The target is an ASCH domain-containing protein.

Target sequence: MNQESLEYWNEYWKGKDKPQSVSAWQFGGDPDYIAQLVIDGIKTATCSGHIFYTLENIPLPTANDYSIILNGEDKPVAIIKTLEVTLTPMNEVTGEFAIAEGEGDRTYRYWWDAHEKFFRTELNAIGREFTENILLVCERFKLVDVR

Starting minibinder: SILEALYIILSGGMRSPFRFDAVKRFLRRFLSVLGKEVGLPREAEAMLKFKNEEQARKALREYRKLMKEAIEKGMSPEEVFERVKEIYEKITA

In silico complex, binder last:
């Protein structure tokens, strides 16, 4: 975690019971735009391919985890708290979840097309084929603070 | 197109729980696909010698800018590779 993120984290929790762990990261795609969607309350959910957690030996996210959201210049801009984590086949993602991701025109059709393109590209890069039932790590979160 | 696929790879996942490792993994995937496309996979793979996370994050930002330019202007994968090499050498100099 860079120095600015550490300073932000400590400043926000000054005089409070600070959580023991936090991570700082960017949303994919357009990090400035996506971070603004979170700040504006439009984006309250995100998903990623479960297989990459397994292949890269990365722990799954957990409810009550805090995250510092970085902009495209890797500057901290917000804090979010994970509310829910589910493992869901892509073709079982609901329209409500797709709307909560907040991207594009906020429709299930846009969500599907964007994520099929993204996951197909990611999977092909490691020699794997996209299928409509790939397992996703689906997360819901709330905005805790804007810097 | 191959340029759009390369840009999608550089967009990364929705999370980076291992900041140093995650950034390098996105860069490795990008370089692997680009290197195979231009027939120089070993030269592309050699461009992962970053001193620290700051260099790697800078490379990711610069390659994203390059790929937006490349898509807009219709650059060839070979032109992209040359620009990637120039950026890498400047960052790691």

All structures and outcomes here come from computational prediction, and none has been measured.

## Candidate 1: G12I

The binder's loop residue G12 lightly brushes target G28, F118 and E122. With G12I, the predicted hold on the target is far looser. No reliable pose emerges, but a branched side chain may crowd the loop or restrict its backbone. The starting sequence remains the working design.

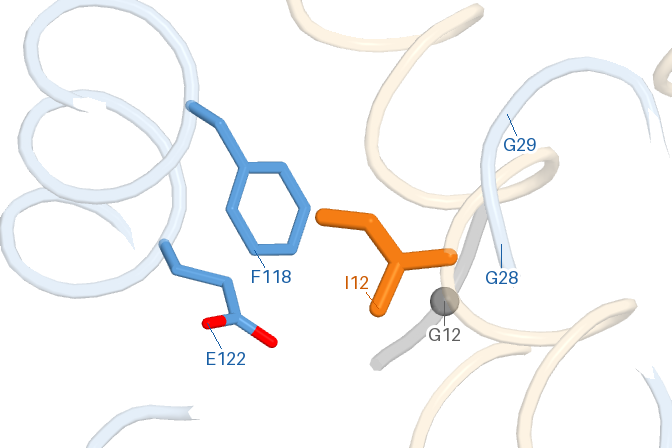
G12I laid onto the earlier pose, with the old residue gray, the new one orange, and target G28, G29, F118 and E122 blue. Dashes in these pictures mark polar contacts in a single prediction; the text goes by what most predictions agree on, which may be fewer bonds.

## Candidate 2: E4L and S11T

In the binder's first helix, E4 forms a salt bridge with target K117, while S11 rests against target G29 and shares a backbone hydrogen bond with it. The predicted outcome of E4L with S11T is a loss of engagement, and neither is kept. The pose is too uncertain to say which is responsible.

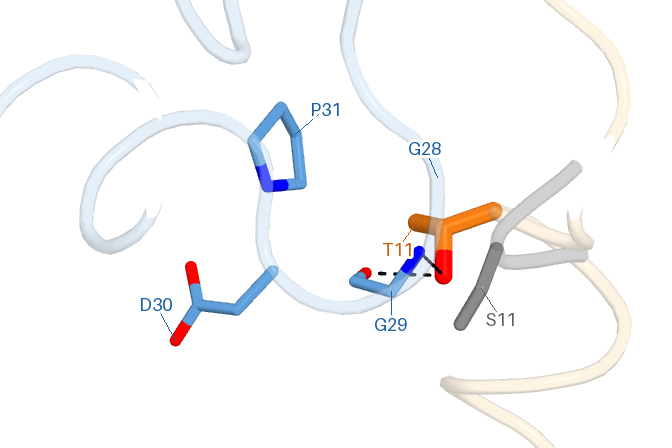
S11T beside target G28, G29, D30 and P31.

## Candidate 3: M14P and R15G

Binder M14, in the loop, lies against target C47 and S48. R15, on the binder's strand, contacts target W25 and pairs with E139. Together, M14P and R15G seem to enhance predicted affinity greatly, and both enter the working design.

The pose shifts. P14 settles against target A114, H115 and F118, and the G15 backbone hydrogen-bonds to target G28, T46 and E103. Binder G13 and S16 gain backbone bonds to target G29 and G28 respectively, and P17 meets target S48. Proline may stiffen the loop while glycine lets the main chain approach, though their contributions cannot be separated.

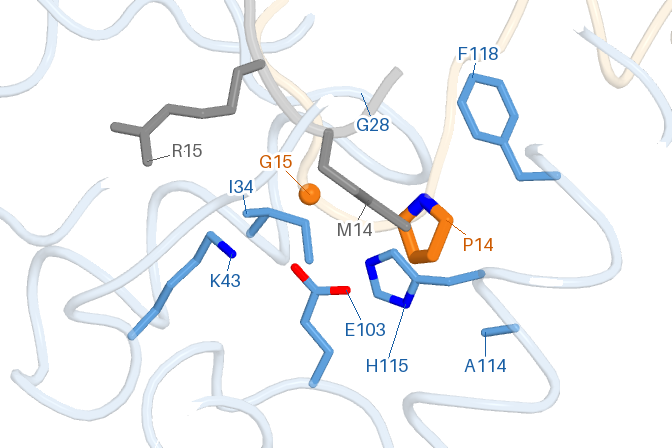
M14P and R15G, with the old binder laid onto the new pose, near target G28, E103, A114, H115 and F118.

## Candidate 4: R25I

R25, in the binder's second helix, leans on target F52 and E56. R25I likely makes the modelled binder neither tighter nor looser than the working design, and is set aside. Isoleucine keeps both neighbours and adds target I58, perhaps offsetting the contacts lost between binder F18 and target G28 and between binder R29 and target F52.

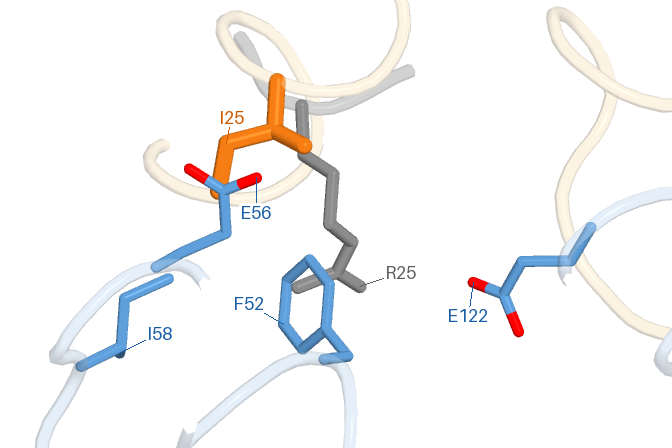
R25I among target F52, E56, I58 and E122.

## Candidate 5: I9V and R57E

Binder I9 sits against target T121 and A125. R57, in the binder's fourth helix, bonds to the target's A24 backbone and forms a salt bridge with D74. The likely effect of I9V with R57E is much weaker predicted binding, so both are dropped.

The shorter valine scarcely reaches its partners, and glutamate finds no stable contact. Poorer packing and repulsion from target D74 could both contribute.

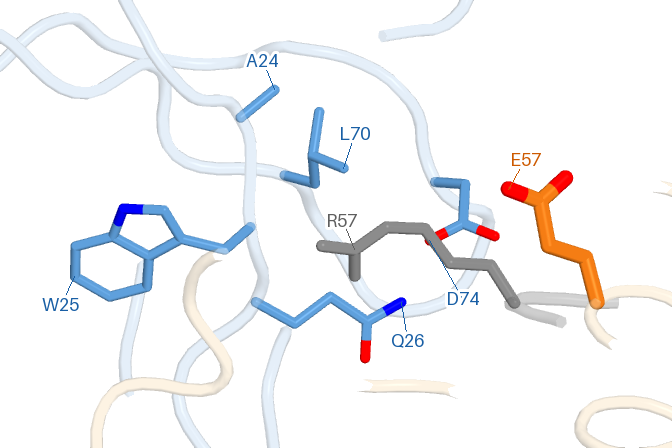
R57E near target A24, W25 and D74.

## Candidate 6: R19S and R61L

The binder's loop residue R19 lies on target W25, hydrogen-bonds to Y53 and pairs with E139. R61, in its fourth helix, pairs with target D74. Under R19S and R61L, the computed hold is looser, and the working design stands.

Both new side chains only graze the target, and binder P17 and F18 lose some packing. The missing salt bridges may matter, but neither is tested alone here.

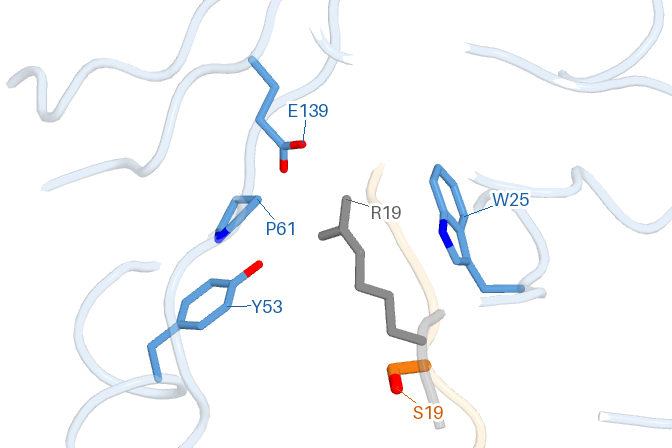
R19S beside target W25, Y53, P61 and E139.

## Candidate 7: F18V

On the binder's strand, F18 pairs its backbone with target Q26 and contacts both Q26 and G28. The predicted outcome of F18V is a large improvement in engagement, and it is carried forward.

Valine keeps the Q26 interactions. Binder S16 gains a bond to the target's C47 backbone and K65 a salt bridge to target E73, while other contacts go, including R57's bridge to target D74. Beta-branched residues favor strands, so valine may help by steadying the backbone.

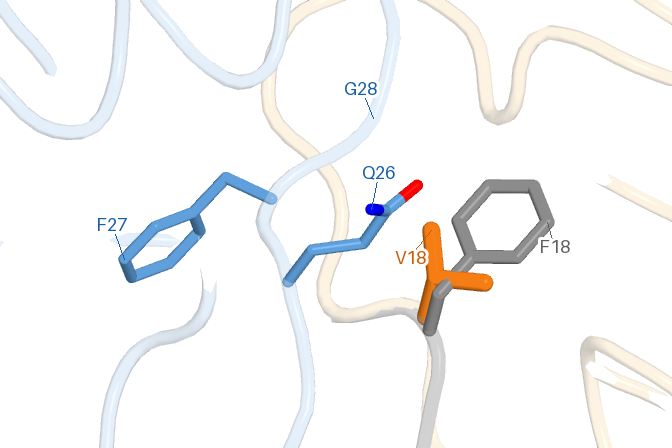
F18V alongside target Q26, F27 and G28.

## Candidate 8: D21S and R57Y

D21, in the binder's second helix, touches target I58 and sits near the like-charged E56. Binder R57 bonds to target A24 and rests on W25 and D74. D21S with R57Y seems to diminish predicted affinity, and neither is retained.

Serine keeps the I58 contact without the charge, but tyrosine only skims A24 and D74. Losing arginine's hydrogen bond and packing may outweigh any electrostatic relief.

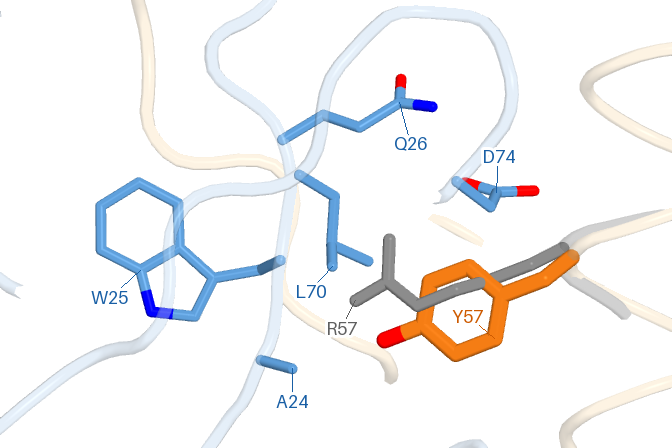
R57Y near target A24, W25 and D74.

## Candidate 9: V18I

Binder V18 holds target Q26 through backbone pairing and packing. V18I likely leaves modelled binding neither tighter nor looser, so valine stays. Isoleucine also reaches target F27 and G28, to no evident benefit. Since it too is beta-branched, strand preference may count for more here than contact area.

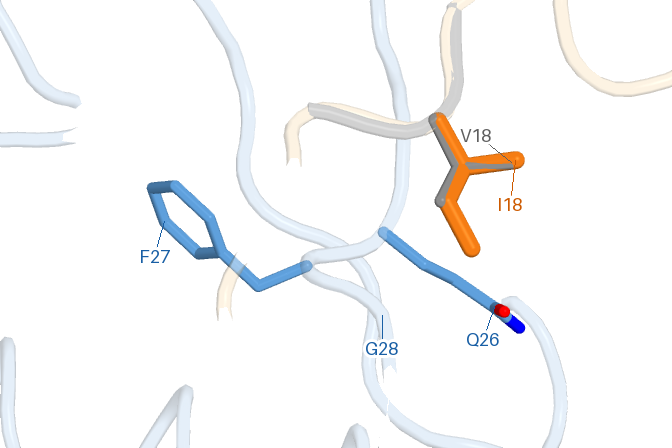
V18I alongside target Q26, F27 and G28.

## Candidate 10: D21R and E53V

Binder D21 lies by target E56 and I58, while binder E53 just grazes target A24. The expected effect of D21R with E53V is that binding gets much weaker, and both are discarded.

Arginine still touches I58, and valine has no lasting contact. Binder S16 loses its bond to target C47, but that also happens harmlessly with V18I. The contacts do not explain so large a drop.

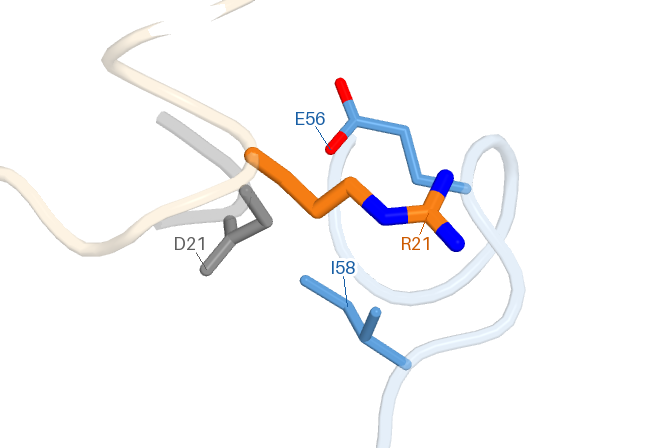
D21R beside target E56 and I58.

## Candidate 11: S16M and F26L

S16, on the binder's strand, bonds to the backbones of target G28 and C47 and touches F118. F26, in its second helix, brushes target E122. With S16M and F26L, the predicted hold is tighter, and both join the working design.

Methionine gives up the C47 bond, keeps the G28 pairing and nestles among target H115, F118 and F119. Leucine makes only glancing contact, while binder I8 gains packing against target K117 and F118. A flexible nonpolar chain filling an aromatic pocket is a plausible explanation, although F26L may contribute.

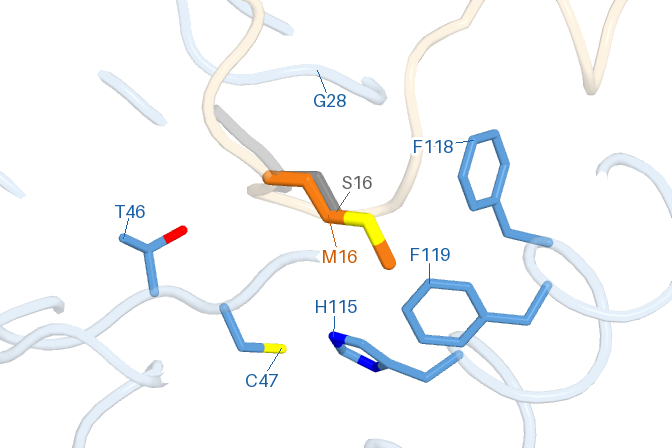
S16M among target G28, C47, H115, F118 and F119.

## Candidate 12: R61M

Binder R61 lies along target E73 and D74, forming a salt bridge with the latter. The computed outcome of R61M is essentially unchanged engagement, and arginine stays. Methionine preserves the packing, and binder R29 gains a bridge to target E56, so the charge at position 61 appears dispensable.

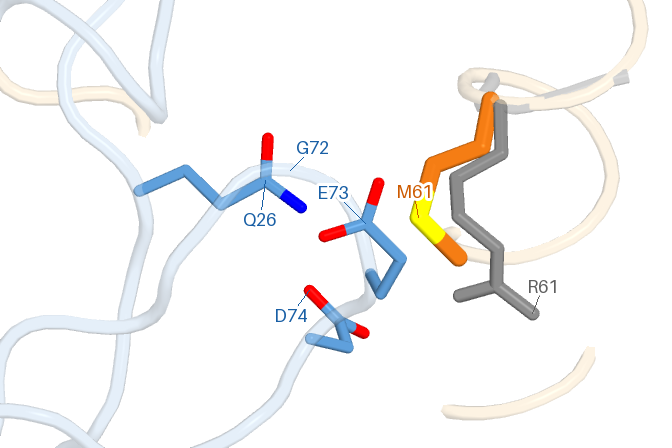
R61M near target Q26, G72, E73 and D74.

## Candidate 13: G13Q and R64L

The binder's loop residue G13 shares a backbone bond with target G29, and R64, in its fourth helix, hydrogen-bonds to target Q26. G13Q with R64L seems to diminish predicted affinity sharply, and the pair is rejected.

Both bonds disappear. Glutamine now lies against target F118, while binder I8 loses its packing with target K117, F118 and T121. The new side chain may disturb the loop, but R64L could also be costly.

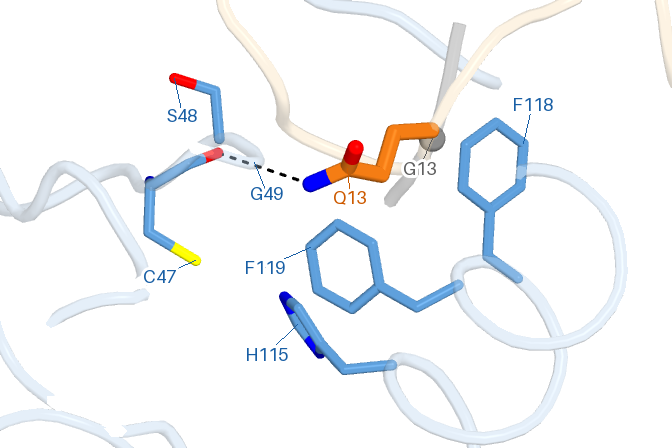
G13Q near target C47, S48, H115, F118 and F119.

## Candidate 14: A5I and G15L

A5, in the binder's first helix, scarcely meets target T121, while the G15 backbone bonds to target G28, K43 and T46. A5I with G15L likely makes a far looser binder in the model, so neither is adopted.

Isoleucine finds no steady partner. Leucine keeps the backbone bonds and adds packing with target I34, K43 and E103, yet binder I8 loses its seat on the target helix. Added bulk at either position may displace the binder's first helix.

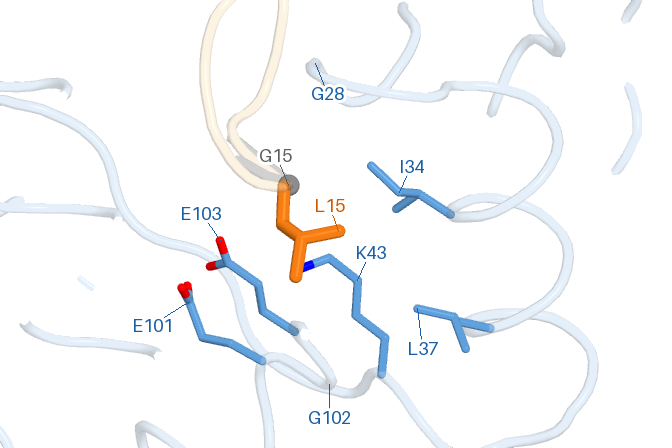
G15L among target G28, I34, K43 and E103.

## Candidate 15: I8S and P17M

Binder I8 fits against target K117, F118 and T121, and P17, on the strand, against target W25, T46 and S48. The likely effect of I8S with P17M is far weaker predicted binding, and both are left behind.

Serine makes no stable contact, methionine trades target S48 for E139, and the binder's second helix loses contacts with target E56 and I126. Removing a hydrophobic anchor, proline's rigidity or both could account for this.

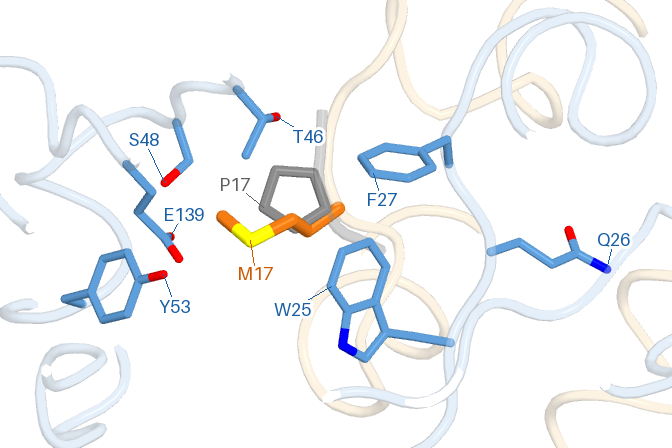
P17M near target W25, T46, S48 and E139.

## Candidate 16: R19P and R28Q

Binder R19 engages target W25, Y53 and E139, and R28, in the second helix, pairs with target E56. After R19P and R28Q, the predicted hold is neither tighter nor looser, and the working design is unchanged.

Proline retains only W25, and glutamine has no steady contact, so these salt bridges look expendable. The earlier loss with R19S and R61L may therefore owe more to packing than to charge.

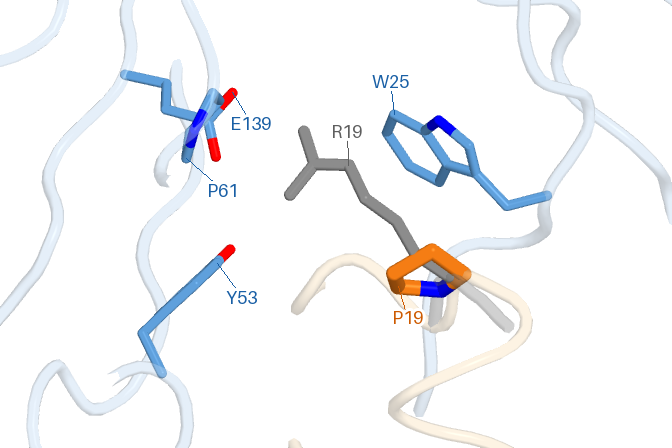
R19P beside target W25, Y53, P61 and E139.

## Candidate 17: G15F and R64K

Binder G15 bonds through its backbone to target G28, K43 and T46, and binder R64 bonds to target Q26. The predicted outcome of G15F with R64K is a large loss of engagement, and neither is kept.

Phenylalanine preserves the backbone bonds and reaches target E103, Y110, A114 and H115, but binder I8 again loses its packing. Lysine fails to keep the Q26 bond. The resemblance to G15L suggests crowding, though neither substitution at position 15 is tested alone.

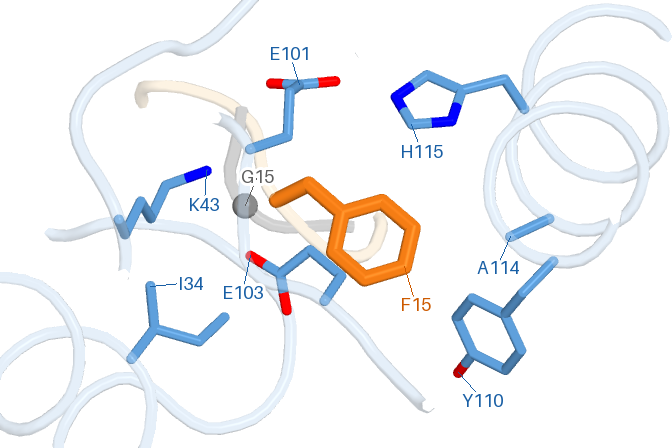
G15F among target K43, E103, Y110, A114 and H115.

## What this target wants

The best design is candidate 11, which carries M14P, R15G, S16M, F18V and F26L and is predicted to bind far better than the start.

Final sequence: SILEALYIILSGGPGMPVRFDAVKRLLRRFLSVLGKEVGLPREAEAMLKFKNEEQARKALREYRKLMKEAIEKGMSPEEVFERVKEIYEKITA

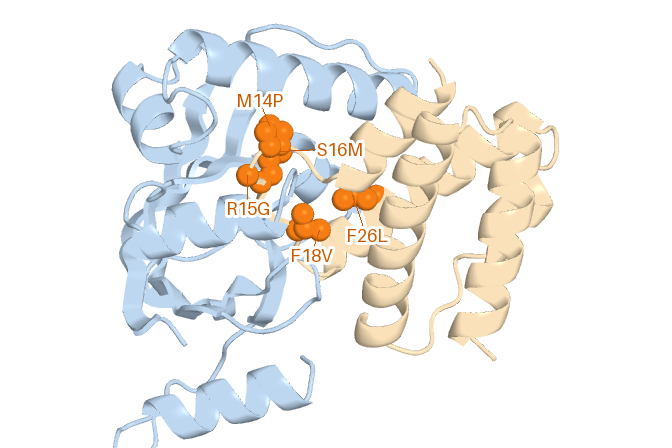
The final complex, with the target pale blue, the binder pale orange and the side chains that differ from the start as orange spheres.

The predictions favor a binder whose loop and short strand pair, backbone to backbone, with target Q26, G28 and G29. That segment does best with glycine at 12, 13 and 15, proline at 14 and 17, and valine or isoleucine at 18. Nonpolar side chains at binder positions 8, 9, 14 and 16 cover the target helix from A114 to T121, with methionine at 16 reaching its aromatic residues. Arginines at 57 and 64 supply hydrogen bonds to target A24 and Q26. Of these preferences, only those at 12 and 18 rest on single substitutions.

The predictions disfavor bulk at the glycines, smaller residues at 8 and 9, and glutamate or tyrosine at 57, as well as the unexplained pairing of D21R with E53V. Salt bridges from binder positions 19, 28 and 61 appear negotiable, and extra contacts seem to offer little when the packing around binder I8 is lost.